The target is an ATP-binding protein from Streptomyces. The site in question takes in a loop near its N-terminus, one face of a helix and the exposed edge of a neighbouring β-strand.

Target sequence: MQGVPVRAAEARNFVHDLLHKIGSPVDDLALVDALLVTTELVTNAQRHGGGLTGFTARVVEGCLEVAVEDGSAHCPAAASPQTPGRDPGATGGYGWPLIQRLARSVEITATVTGKTIRVILPL

The binder is a nanobody (VHH), with this starting sequence: QLQLVESGGGLVQAGGSMRLSCAASGTLRIYAMGWHRQAPGKQRELVARIDSGGTDYDDSVKGRFTISRDNTKNTVYLQMNSLKVEDTAVYYCAAFVIYDGAYVASLRPYWGQGTQVTVSS

In silico complex, binder last:
């Protein structure tokens, strides 16, 4: 088990609770998308980033910002799910392309200890 | 605003036992506490974690290490038994703090300075 102090389910609960306590209703599909992206971001930090070292969710002007920090400077945009031998079972490659399709923006910033992936989703 | 003070490290022979402790001080809401370790040339890895949902251990230490928490003092302990040379590392206490508000929720790690554990054969 790599140094992941927060599980994906716990991060989903933080996002769910945040979206519940804002004063505006959130569309059901937007909620599902937010939880899915959150899950994939945390899972990627676990599998490919050396473990999750920071998590923030924030509601700004009708959007959800989710930021995940991990311990790897390795950029996920350089990793393609299109490698040979993945097409028949490439269901595990949903995460990054799905994040890019659902997100209004994705930003990756290097840090001293790794990187931060920041995703903005419409609500 | 959160300080983590580790104690209990040092030198021990293989097969021996050692107890680490980590006291957290501050006013921040702690979600989870635990121990991580970093051997020379390796990445920092989780050893044990404790939160309100229970405990979790790396497979390499199960049955030998026990994490516990004294909530009245915000202190976490790591009892290490049947120590092996492979357990030699700097052990870091970690606390994960929740910050939340009306429009934000955040989880941030705080780390201790680390304590050396050396297991000799």
């Amino acid at each position: 088990m790599q140094g992941v102090p927060v599980r994906a389910a716990e991060a989903r609960n933080f996002v769910h609770d945040l979206l519940h306590k804002i004063g505006s209703p959130v569309d059901d599909l937007a909620l599902v998308d937010a939880l899915l992206v959150t899950t994939e971001l945390v899972t990627n930090a676990q599998r490919h980033g050396g473990g999750l070292t920071g998590f923030t969710a924030r509601v700004v002007e009708g959007c959800l910002e989710v930021a995940v920090e991990d311990g790897s400077a390795h950029c996920p945009a350089a990793a393609s799910p299109q490698t040979p031998g993945r097409d028949p079972g490439a269901t595990g490659g949903y995460g990054w392309p799905l994040i890019q399709r659902l997100a209004r923006s994705v930003e990756i910033t290097a840090t001293v200890t790794g990187k931060t992936i920041r995703v903005i989703l419409p609500l | 605003q959160l300080q983590l003070v580790e104690s209990g490290g040092g030198l021990v022979q293989a097969g021996g036992s050692m107890r680490l402790s980590c006291a957290a001080s501050g006013t921040l809401r702690i979600y989870a506490m635990g121990w991580h370790r970093q051997a020379p040339g390796k990445q920092r890895e989780l050893v044990a974690r404790i939160d309100s949902g229970g405990t979790d251990y790396d497979d390499s230490v199960k049955g030998r290490f026990t994490i516990s928490r004294d909530n009245t003092k915000n202190t976490v302990y790591l009892q290490m038994n049947s120590l092996k040379v492979e357990d030699t590392a700097v052990y870091y206490c970690a606390a994960f703090v929740i910050y939340d508000g009306a429009y934000v929720a955040s989880l941030r790690p705080y780390w201790g300075q680390g304590t050396q554990v050396t297991v000799s054969s």

Residues are numbered sequentially along each chain, without an antibody scheme. All structures and outcomes here are computed, and none has been confirmed by experiment.

In the starting design, which is the first lead, CDR3 runs along the target strand and pairs with the backbone of F55, A57 and V59. CDR1 meets the target helix at E10 and F14, while CDR2 faces the target's charged R7 and E10.

Candidate 1 is Y103L/S106L. Binder Y103 rests against target I22 and shares a backbone hydrogen bond with V59, and binder S106 touches target T56. With these mutations, predicted binding comes out far weaker than for the current lead. The binder cannot be placed reliably, so no contacts explain the drop.

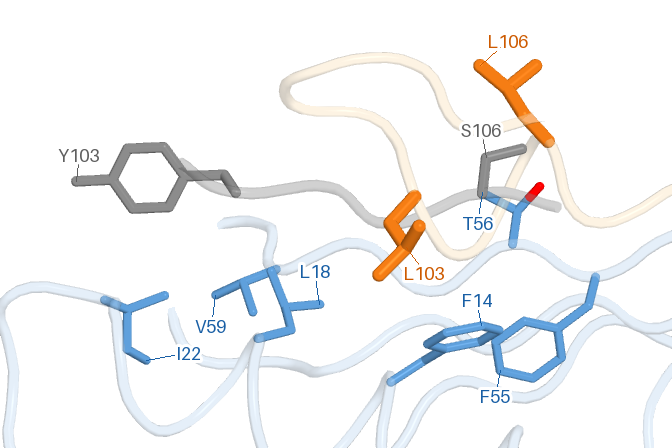
Y103L/S106L overlaid on the lead's pose near target F14, I22, T56 and V59, with old side chains in gray, new ones in orange and target residues in blue. The close-ups each come from a single predicted structure, whose polar contacts are dashed; the discussion ignores those that don't recur across predictions.

Candidate 2, D56S/Y103P, alters binder D56, which forms a salt bridge with target R7, along with the tyrosine beside target I22 and V59. For this pair, computed binding is lower. The pose is uncertain, but serine has no charge to offer the arginine and proline has no backbone NH for strand pairing, so either could contribute.

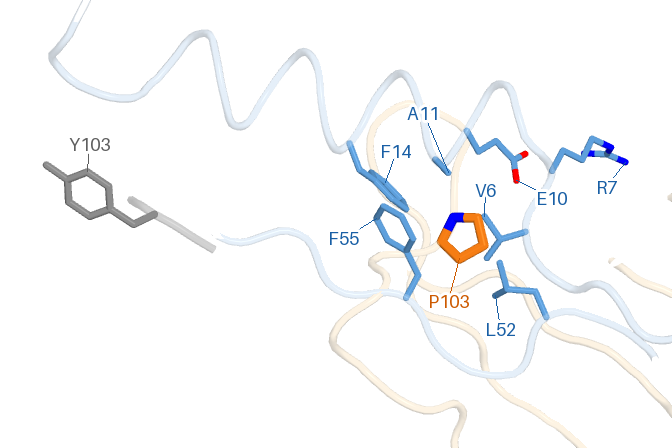
Y103P, with the variant superimposed on the lead's pose and target V6, R7, E10 and F14 among the residues drawn.

Candidate 3 is R49K/Y103V. Besides the same tyrosine, it changes binder R49, which bridges to target E10 and hydrogen-bonds to the backbone of P5. The modelled hold on the target is looser, and no dependable pose emerges. Lysine keeps the charge but may be unable to serve both partners as arginine's broad guanidinium group does. Its effect cannot be separated from the valine's.

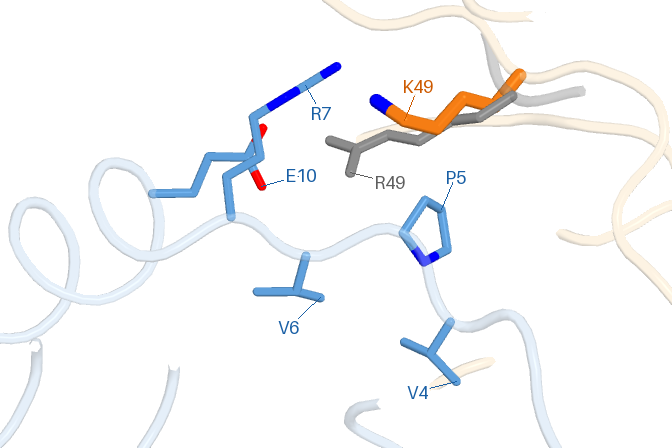
R49K with target V4, P5, V6, R7 and E10.

Candidate 4, I98F/Y103I, changes two binder side chains that lie on the target helix, I98 against target F14 and Y103 against target I22. Following these mutations, the binder is predicted to bind far more weakly. Its placement is unresolved, leaving the cause open, although keeping both positions hydrophobic is evidently not enough.

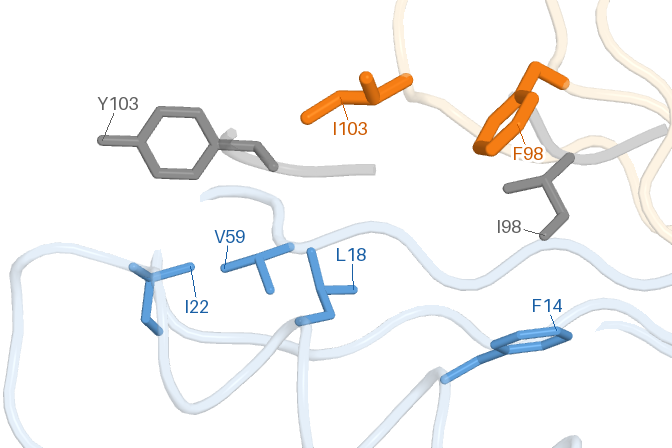
I98F/Y103I laid onto the lead's pose beside target F14, L18, I22 and V59.

Candidate 5 is F96R/A105V. Binder F96 sits against target P5, and binder A105 pairs with target A57 through the backbone alone. With this pair, predicted binding comes out far weaker than for the current lead. There is no trustworthy structure to inspect. One possibility is that a long, charged arginine is poorly accommodated against a nonpolar stretch of the target loop.

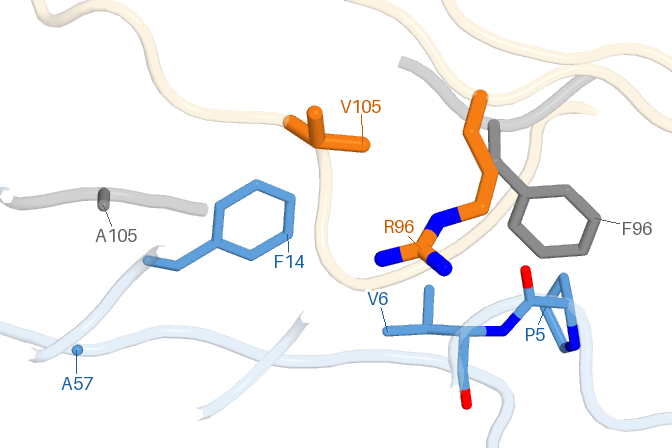
F96R/A105V overlaid on the lead's pose, with target P5, V6, F14 and A57.

Candidate 6, Y103V/S106F, replaces the binder side chains that touch target I22 and T56, respectively. For this combination, computed binding is much lower, and the binder finds no settled position. A bulky residue in place of the small serine may crowd the target strand. That would also fit candidate 1, but both candidates change binder position 103 too.

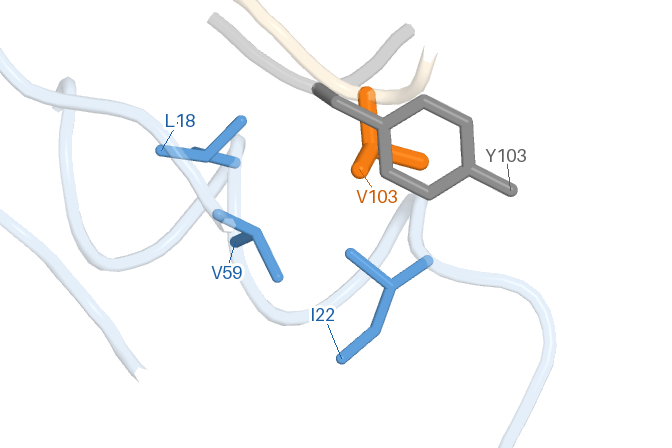
Y103V beside target L18, I22 and V59.

Candidate 7 puts Y103P/S106T at those same two positions along the target strand. The predicted hold is much looser, again without a reliable pose. Threonine is a modest change from serine, so proline disturbing the backbone pairing with target V59 is a plausible, though unisolated, cause.

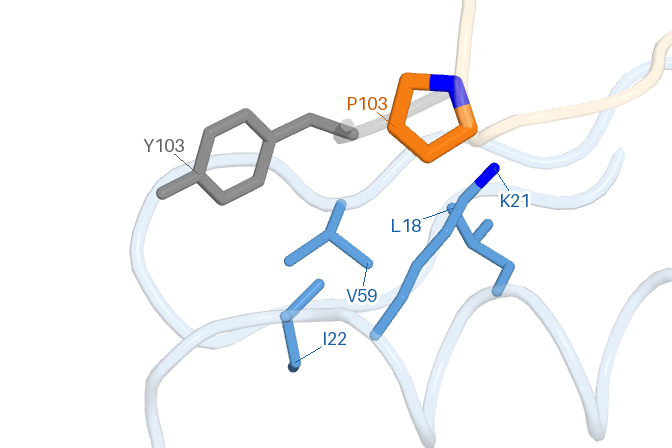
Y103P superimposed on the lead's pose near target L18, K21, I22 and V59.

Candidate 8 is V97T/A105V. Binder V97 has no consistent contact with the target, and binder A105 has only its backbone bond to target A57. Following these mutations, the binder is expected to bind far more strongly, and this becomes the current lead.

Binder V105 keeps the backbone bond and now nestles against target F14, L18 and A57, while binder T97 still makes no lasting contact. Elsewhere, binder R49 gains contact with target R7, binder L107 trades target V6 for A11, and binder R108 bonds to the backbone of target T53. The salt bridge from binder D51 to target R7 is lost. Valine probably fills a hydrophobic gap between helix and strand, though the threonine could help by shaping CDR3. Since candidate 5 also carries A105V, its result now points more toward F96R.

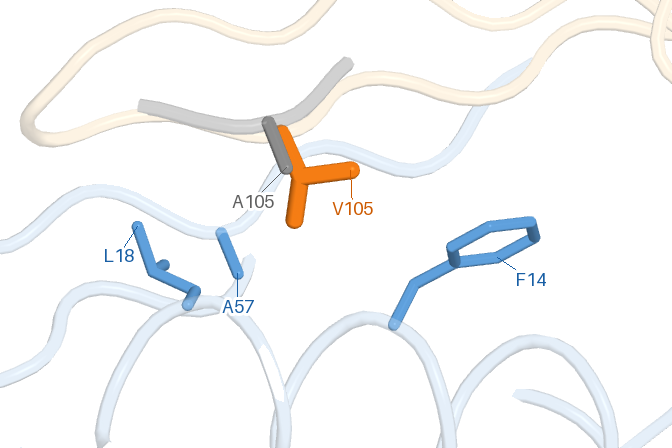
A105V with target F14, L18 and A57.

Candidate 9 adds D56R/L107F to that lead. Binder D56 pairs with the charge of target R7, and binder L107 lies among target A11, F14 and F55, with a backbone bond to the last. With these mutations, modelled binding comes out far weaker than for the current lead. Binder R56 now sets a positive charge beside target R7. Binder F107 keeps the leucine's contacts and adds target V6 and L52, but binder Y31, R49 and R108 each lose some packing. Charge repulsion is a likely cause, and the larger ring may also displace its neighbours.

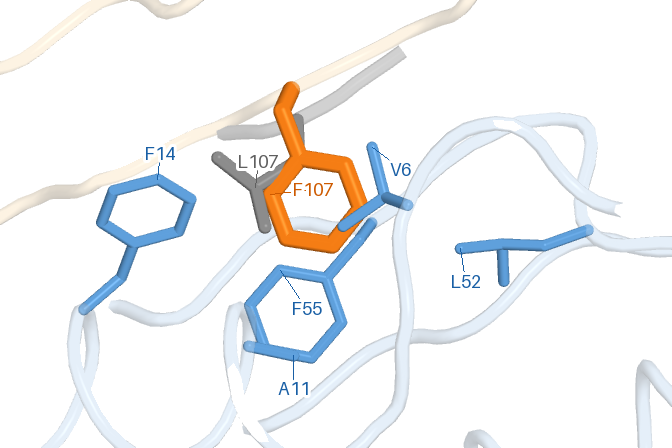
L107F among target V6, A11, F14, L52 and F55.

Candidate 10 is V105A/R108P. Binder V105 occupies the space by target F14, L18 and A57, while binder R108 bonds to the backbone of target T53 and forms a salt bridge with E69. For this pair, predicted binding is much lower, with no credible pose. Alanine presumably reopens the hydrophobic gap, and proline both removes the charge and constrains the backbone.

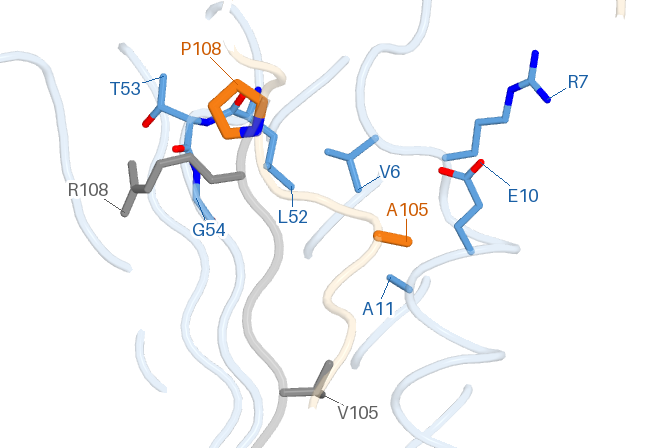
V105A/R108P laid onto the lead's pose, with target V6, E10, L52 and T53 among the residues drawn.

Candidate 11, F96V/Y103A, replaces two aromatic residues. In the lead, binder F96 touches target P5 and V6, and binder Y103 touches target I22 and V59. The computed hold is tighter, and both mutations are carried forward in the new lead.

Binder V96 still reaches target P5 and V6, and binder A103 retains just the backbone bond to target V59. Binder H36 gains contact with target V4, and binder L107 regains target V6. Binder Y31 loses its hydrogen bond to target E10, and binder R108 its packing against target T53. The smaller side chains may let the binder settle closer to the target loop. The tyrosine ring is dispensable in this background, so the earlier losses need not reflect its removal.

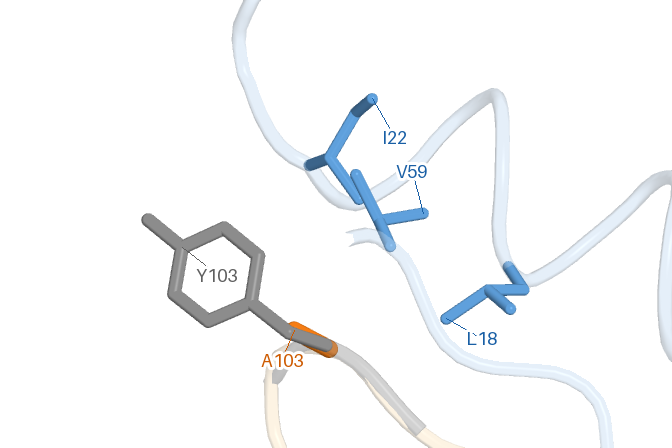
Y103A near target L18, I22 and V59.

Candidate 12 is A103E/V104T. Binder A103 makes the backbone bond to target V59, and binder V104 leans on target R58. Following these mutations, the binder is predicted to bind about as strongly as before, and the lead is unchanged. Binder E103 preserves the bond, while binder T104 only grazes target L18, T56, A57 and R58. Neither side chain seems to contribute much here.

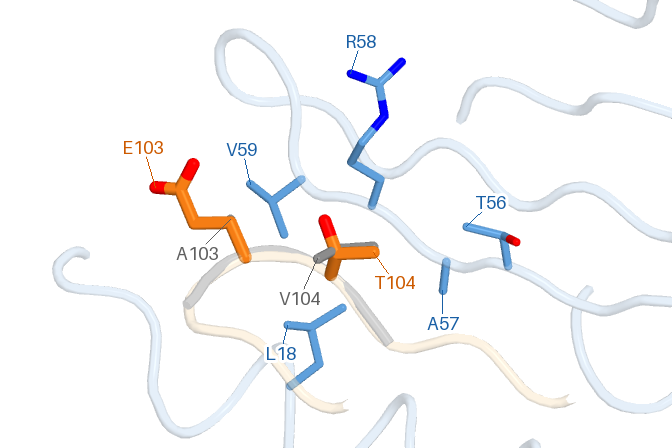
A103E/V104T with target L18, T56, A57, R58 and V59.

Candidate 13, R49Y/R108G, replaces two arginines. Binder R49 engages target P5, R7 and E10, and binder R108 engages target T53 and E69. With this pair, predicted binding comes out far weaker than for the current lead. No pose can be assigned with confidence. Neither replacement can form a salt bridge to a target glutamate, which may explain the loss, though the share of each is unknown.

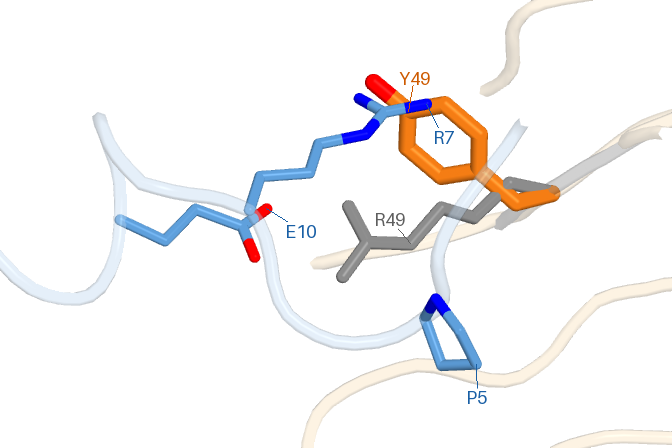
R49Y overlaid on the lead's pose beside target P5, R7 and E10.

Candidate 14 is V96N/G101Y. Binder V96 lies against target P5 and V6, and the backbone of binder G101 hydrogen-bonds to target K21. For these mutations, modelled binding is lower. Binder N96 still touches target P5 and bonds to its backbone, but both it and binder L107 lose target V6. Binder Y101 makes no stable contact, while binder V105 gains packing against target A57. The new interactions apparently do not repay the lost nonpolar contact and the lost bond to the lysine.

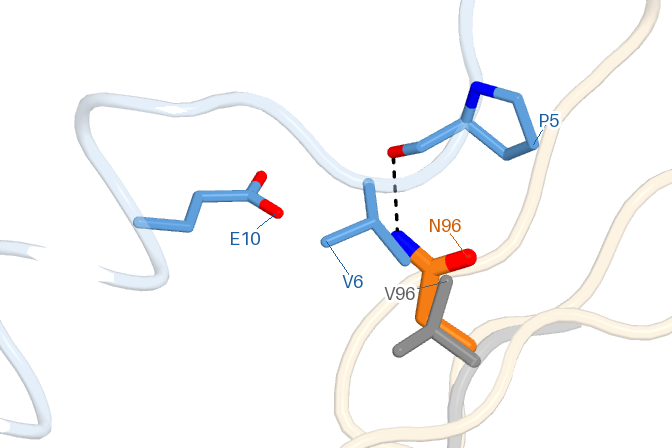
V96N with target P5, V6 and E10.

Candidate 15 is Y31L/V104T. Binder Y31 contacts target E10 and F14, and binder V104 contacts target R58. The expected hold is neither appreciably tighter nor looser, so the lead stays. Binder L31 keeps only target F14, binder T104 merely brushes the target, and binder S106 loses its bond to target F55 and its packing against T56. A nonpolar contact with the target phenylalanine may be enough at binder position 31.

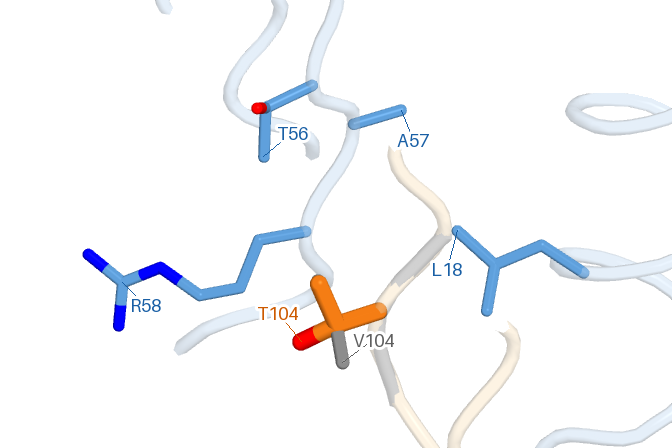
V104T near target L18, T56, A57 and R58.

Candidate 16 is A103H/P109L. Binder A103 pairs with target V59, and binder P109 is tucked among target P5, V6, L52 and T53. Following these mutations, the binder is predicted to bind more weakly. Binder H103 keeps the backbone bond. Binder L109 touches target G3 and T53 and forms a backbone bond with the latter, but gives up the proline's other contacts. Binder Y31 regains its bond to target E10, whereas binder H36 and R49 lose contacts with the target loop. The pattern suggests that leucine unsettles the fit around that loop, although the histidine may contribute.

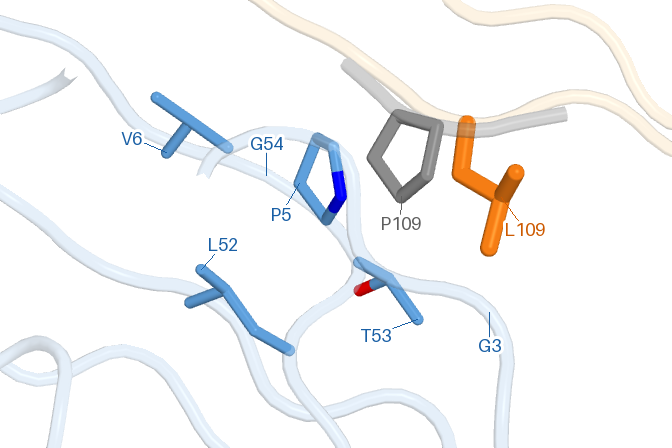
P109L with target G3, P5, V6, L52, T53 and G54.

The best design overall is candidate 11, which carries F96V/V97T/Y103A/A105V relative to the start. Its predicted binding is far stronger than the starting design's, and its interface is modelled with confidence.

Final sequence: QLQLVESGGGLVQAGGSMRLSCAASGTLRIYAMGWHRQAPGKQRELVARIDSGGTDYDDSVKGRFTISRDNTKNTVYLQMNSLKVEDTAVYYCAAVTIYDGAAVVSLRPYWGQGTQVTVSS

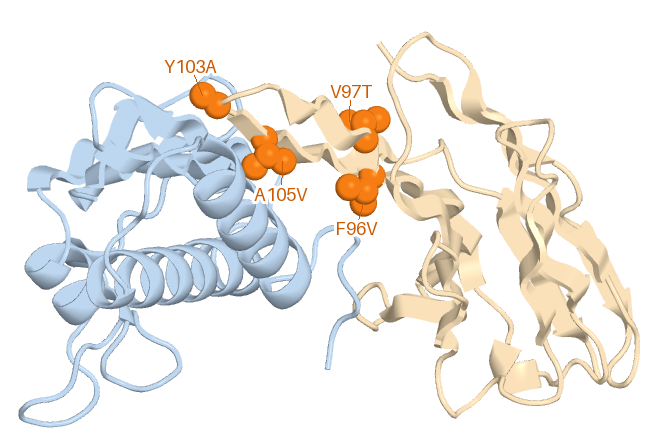
The whole final complex, with the target in pale blue, the binder in pale orange and the side chains that differ from the start as orange spheres.

Against this target, the predictions favor a CDR3 that extends the β-sheet, with the backbone at binder positions 103, 105 and 107 pairing with target V59, A57 and F55. Around that strand they favor compact hydrophobic side chains on the binder: valine at 105 and leucine at 107 toward target F14, and valine at 96 and proline at 109 against target P5 and V6. Complementary charges flank this core, with binder R49 meeting target E10, binder D56 meeting target R7 and binder R108 meeting target E69. The favored design also keeps binder I98 against the helix and small residues at 101 and 106.

In the best design, binder positions 31, 103 and 104 have some latitude, accepting leucine, glutamate and threonine, respectively. The predictions disfavor candidates with proline at binder position 103 or 108, a polar or charged residue at 96, added bulk at 98, 101, 106, 107 or 109, a positive charge at 56, or loss of either interface arginine. Because every candidate changes two residues, these preferences at single positions remain inferences.